Mutating a minibinder against a nuclear transport factor 2 family protein

The target is a bacterial nuclear transport factor 2 family protein.

Target sequence: MDPLARLTALADIANLVARRCRSLDAQDWDGYAACHTSDVVSWAIGSEQGVEEPTRGIEAVVAFLREQLAGATTVHHVHSPEISLTTDATARGTWAMEDRLWWTADGQERWLHGFGHYEETYEKHDGHWLIASRRLVRTRVDRG

Starting binder: SEEERRLAREAPETVRRAFAAAEREIRENGLEGEARRAAFERHARRLHEGLPAVKRQYVLTLLL

Nothing here is measured: every structure and every effect on binding is a model's prediction.

Assume F40I and L60F are introduced into the starting binder, where F40 rests against target E59 and A60, and L60 against target Q68 and W103. Is binding predicted to drop? Yes, sharply. The candidate cannot be placed reliably on the target, so neither mutation can be singled out.

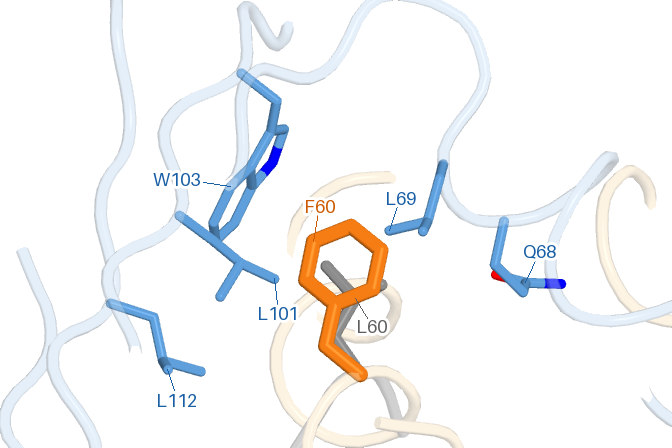
L60F near target Q68, L101 and W103, with the old side chain gray, the new one orange and target residues blue. Dashes in these pictures mark polar contacts in a single prediction; the text goes by what most predictions agree on, which may be fewer bonds.

Binder E41 and R45 form salt bridges with target R66 and E67, while A44 touches target A63, F64 and E67. Does the E41R, A44S, R45I candidate hold on as well as before? No, it is predicted to hold far less well. Its placement is uncertain, but giving up both charge pairs is a plausible cause.

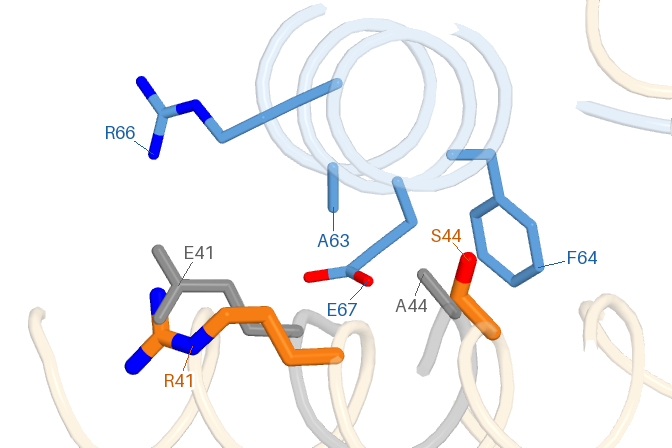
A44S and E41R, overlaid on the earlier pose, beside target A63, F64, R66 and E67.

What would you expect from R9H, R36E and R37Q, given that R9 grazes target Q49 and the other two arginines pair with target E59? Expect much weaker predicted binding. No dependable pose emerges; the acidic target side chain probably loses both partners and may repel binder E36.

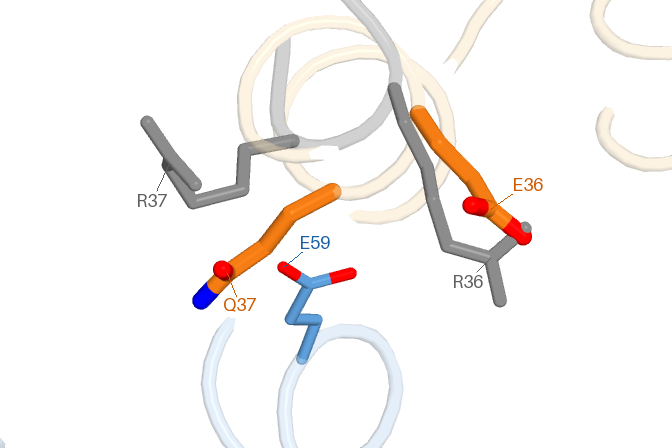
R37Q and R36E, overlaid on the earlier pose, beside target E59.

Binder A44 sits against the target helix bearing F64, and Q57 against target W103 and R143. Would an A44F, Q57E candidate outcompete the starting design? No, it is predicted to lose badly. The model finds no convincing arrangement, perhaps because phenylalanine needs too much room between the helices.

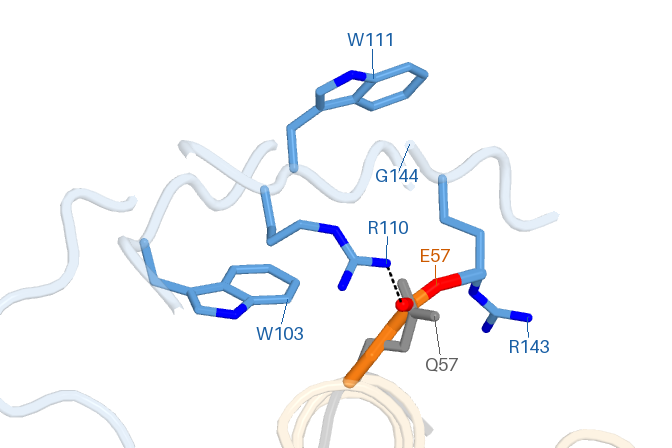
Q57E near target W103, R110 and R143.

Assume L47M and A53S are introduced, where L47 touches target F64 and A53 brushes target A105 and D106. Is binding predicted to drop? No, it is predicted to rise, and this candidate becomes the current lead. In the second helix, M47 keeps target F64 and adds Q68, while S53 stays peripheral. Binder V15 and F19 also gain target I45. Methionine's flexible reach may help, though the mutations are not tested separately.

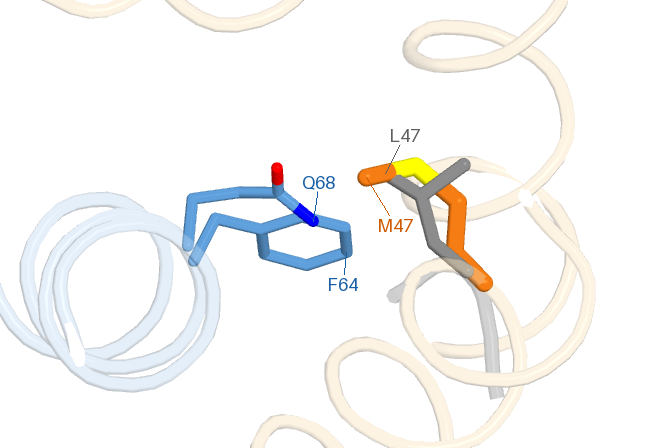
L47M beside target F64 and Q68.

Binder T61 touches target L112 and V141, and the terminal L64 nestles among target L24, L69, H76 and L101. Does a T61F, L64Q candidate hold on as well as before? No, predicted binding is far weaker. Both positions keep their backbone hydrogen bonds, and Q64 adds a bond to target H76 but loses L24 and L69. A polar amide probably suits this greasy pocket poorly, although the bulk of F61 may contribute.

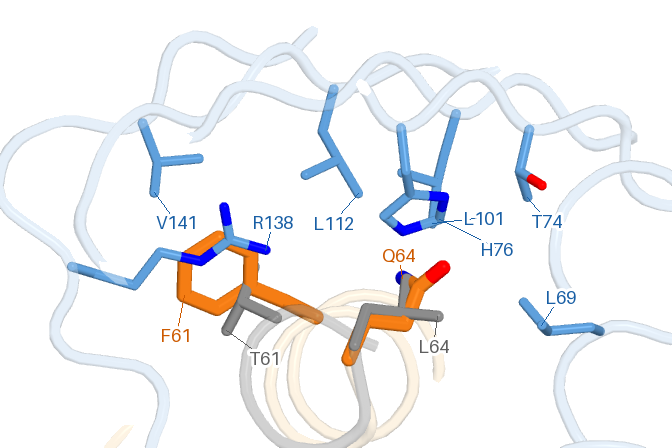
L64Q and T61F among target L69, H76, L101, R138 and V141.

What would you expect from A18Y, F40L and K55L, where A18 touches target F64, F40 touches target E59 and A60, and K55 has no lasting contact? Expect stronger predicted binding; all three join the current lead. From the first helix, Y18 keeps target F64 and hydrogen-bonds to the backbone of target A60. L40 retains its neighbours, L55 stays unengaged, and binder V15 and V59 gain target F64. The new bond and closer packing may explain the gain, but no mutation is isolated.

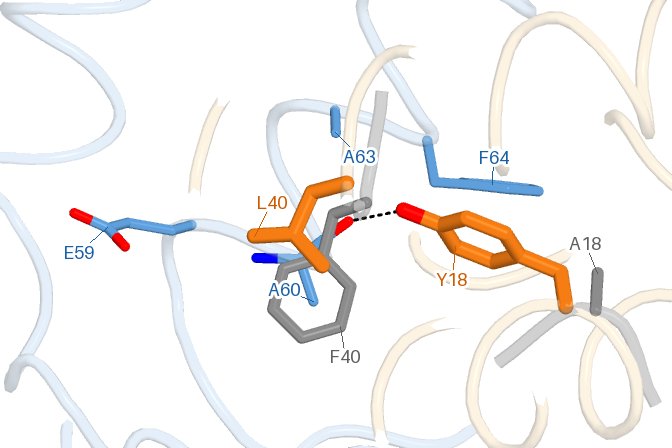
F40L and A18Y beside target E59, A60 and F64.

Binder A8 and L51 skim target E48 and Q68 respectively, and L60 lies against target Q68, L101 and W103. Would A8D, L51V and L60M outcompete the current lead? Plausibly not; they are predicted to be about evenly matched, so the lead stays. D8 meets target G46 and S47, V51 has no steady partner, and M60 keeps target L101 and W103, suggesting that methionine can fill leucine's hydrophobic role.

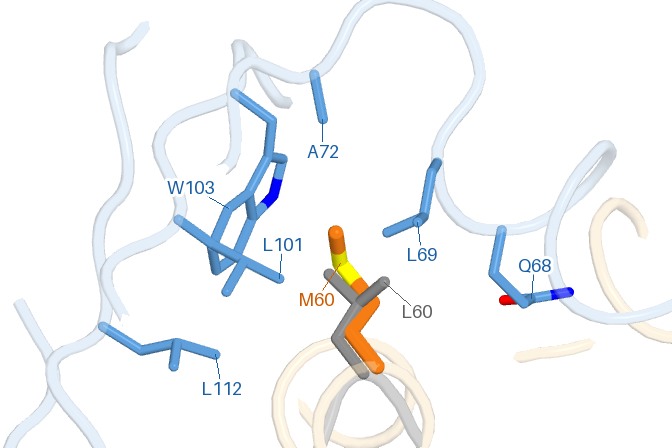
L60M near target Q68, L101 and W103.

Assume R56L and Q57N are introduced in the third helix. Both original residues touch target W103, with R56 hydrogen-bonding to the target's Q68 backbone and Q57 to its R110. Is binding predicted to drop? Yes, steeply, with no trustworthy pose. Leucine's side chain cannot hydrogen-bond, and asparagine may be too short to reach.

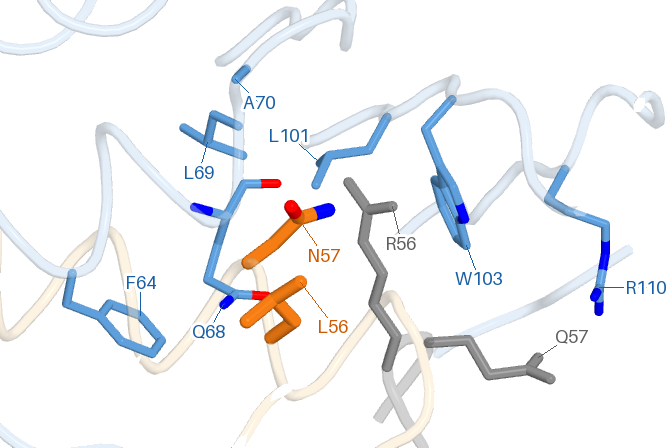
Q57N and R56L, overlaid on the earlier pose, near target Q68, W103 and R110.

Binder F19 covers target T55, A60 and V61, S53 brushes target A105 and D106, and L63 touches target S42 and F64. Does an F19K, S53R, L63V candidate hold on as well? No, its predicted grip is far weaker. K19 hydrogen-bonds to target T55 but leaves A60 and V61, R53 pairs with target D106, and V63 shifts to target L65 and Q68, losing a backbone bond to R134. Disturbed packing probably outweighs the polar gains.

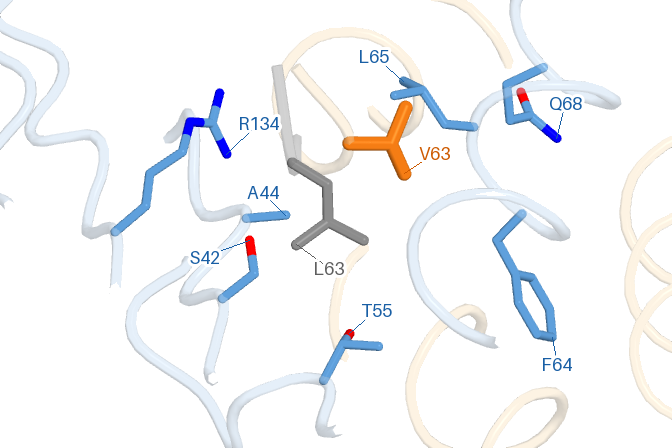
L63V among target S42, F64, L65, Q68 and R134.

What would you expect from A8R and R56F, with A8 just reaching target E48 and R56 engaging target Q68 and W103? Expect much weaker predicted binding. F56 keeps both neighbours but loses the backbone hydrogen bond, and R8 lands near the like-charged target R143. Either could be responsible.

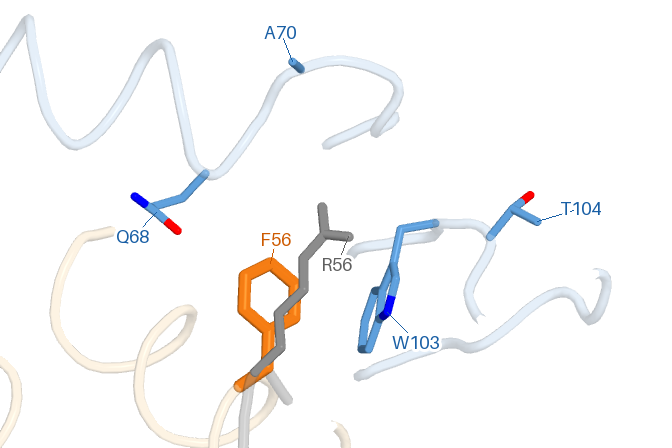
R56F beside target Q68 and W103.

Binder P12 touches target E52, L40 target E59 and A60, and A44 target A63 and E67. Would P12E, L40I and A44G outcompete the current lead? No, the candidate is predicted to lose heavily. I40 adds target A63, but E12 and G44 make only glancing contacts. Glycine and the beta-branched isoleucine may also unsettle the second helix.

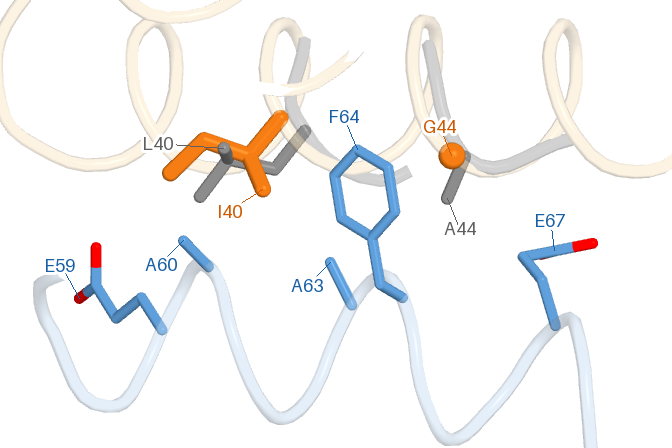
L40I and A44G beside target E59, A60, A63 and E67.

Assume L40I, again beside target E59 and A60, comes with L62H, replacing a tail leucine that skims target A44, Q49 and F64. Is binding predicted to drop? Yes, greatly. I40 keeps its neighbours and H62 meets target I45, but binder Y18 loses its hydrogen bond and R37 its packing against target E59. All three candidates with I40 fare very poorly, hinting at a shape mismatch, though it never appears alone.

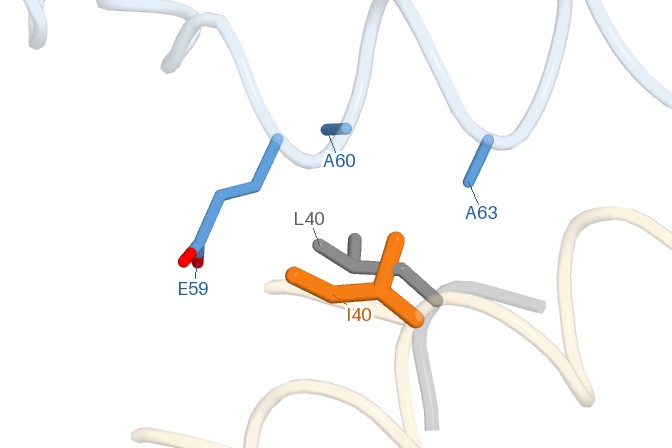
L40I beside target E59, A60 and A63.

Binder E41 now only grazes target A63 and R66, while L60 touches target Q68, L101 and W103. Does an E41D, L60F candidate hold on as well? No, it is predicted to hold less well. D41 forms a salt bridge with target R66 and F60 adds target L69, yet binder Y18 and H48 lose their hydrogen bonds. The local gains may pull the binder out of position.

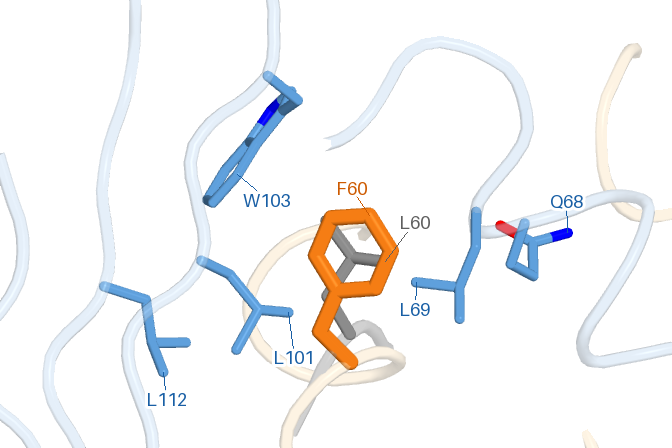
L60F among target Q68, L69, L101 and W103.

What would you expect from Y18M, H48T and Y58E, where Y18 and H48 hydrogen-bond to target A60 and Q68, and Y58 leans on target R143? Expect far weaker predicted binding. The pose is too uncertain to interpret, though losing those bonds and the aromatic surfaces could be the cause.

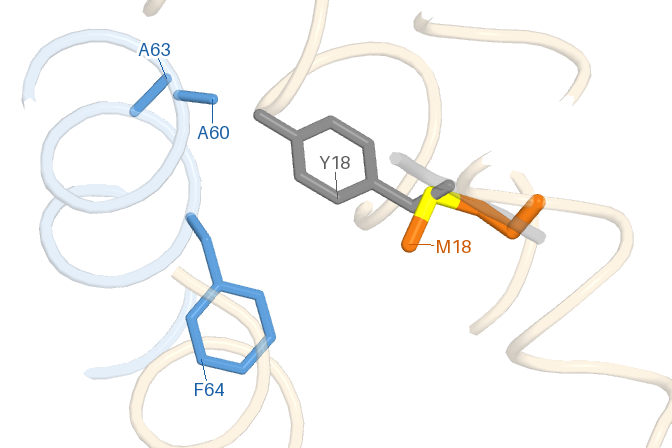
Y18M, overlaid on the earlier pose, near target A60, A63 and F64.

Binder R37 pairs with target E59, L60 touches target Q68, L101 and W103, and L63 target S42 and F64. Would R37H, L60F and L63T outcompete the current lead? No, the candidate is predicted to lose. F60 again adds target L69, but H37 loses the salt bridge and T63 loses target S42, which may together cost more than the ring gains.

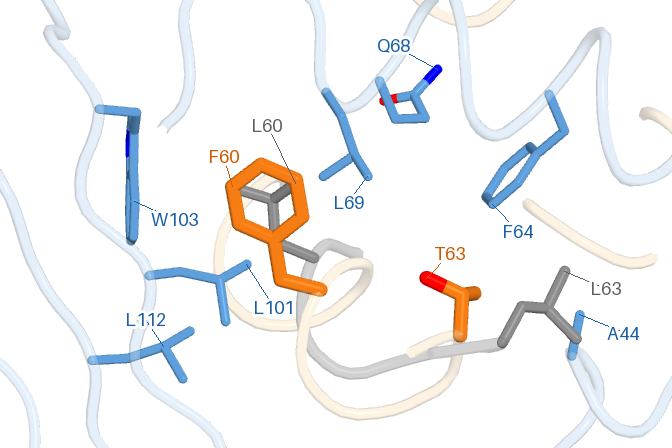
L60F and L63T near target F64, Q68, L69 and W103.

The best design overall carries A18Y, F40L, L47M, A53S and K55L, and is predicted to bind far better than the start: SEEERRLAREAPETVRRYFAAAEREIRENGLEGEARRAALERHARRMHEGLPSVLRQYVLTLLL

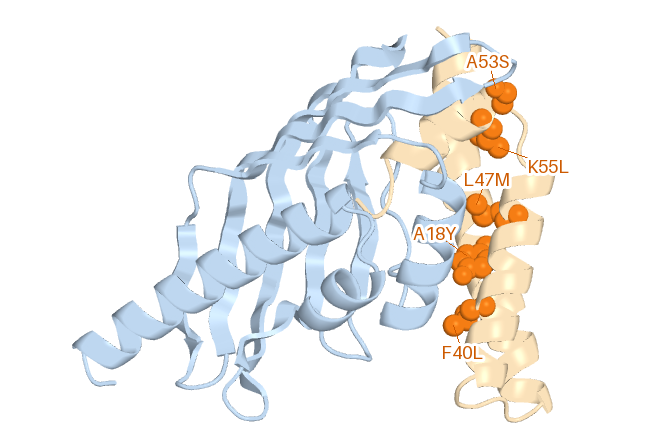
The final complex, with the target pale blue, the binder pale orange and side chains that differ from the start as orange spheres.

What, then, does this target want? Along its helix from E59 to Q68, the predictions favor a binder with tyrosine at 18, phenylalanine at 19, leucine at 40, a small alanine at 44 and methionine at 47, plus arginines at 36, 37 and 45 facing target E59 and E67. They also favor hydrogen-bonding side chains at binder 48, 56 and 57, leucine or methionine at 60 against target L101 and W103, and leucines at 63 and 64 in the tail.

They disfavor removing those salt bridges, making the tail polar, and placing isoleucine at 40, phenylalanine at 60, or glycine or a bulky ring at 44. Since every candidate combines mutations, these preferences remain inferences. Repeatedly, a new contact fails to improve predicted binding when existing packing or hydrogen bonds are lost alongside it.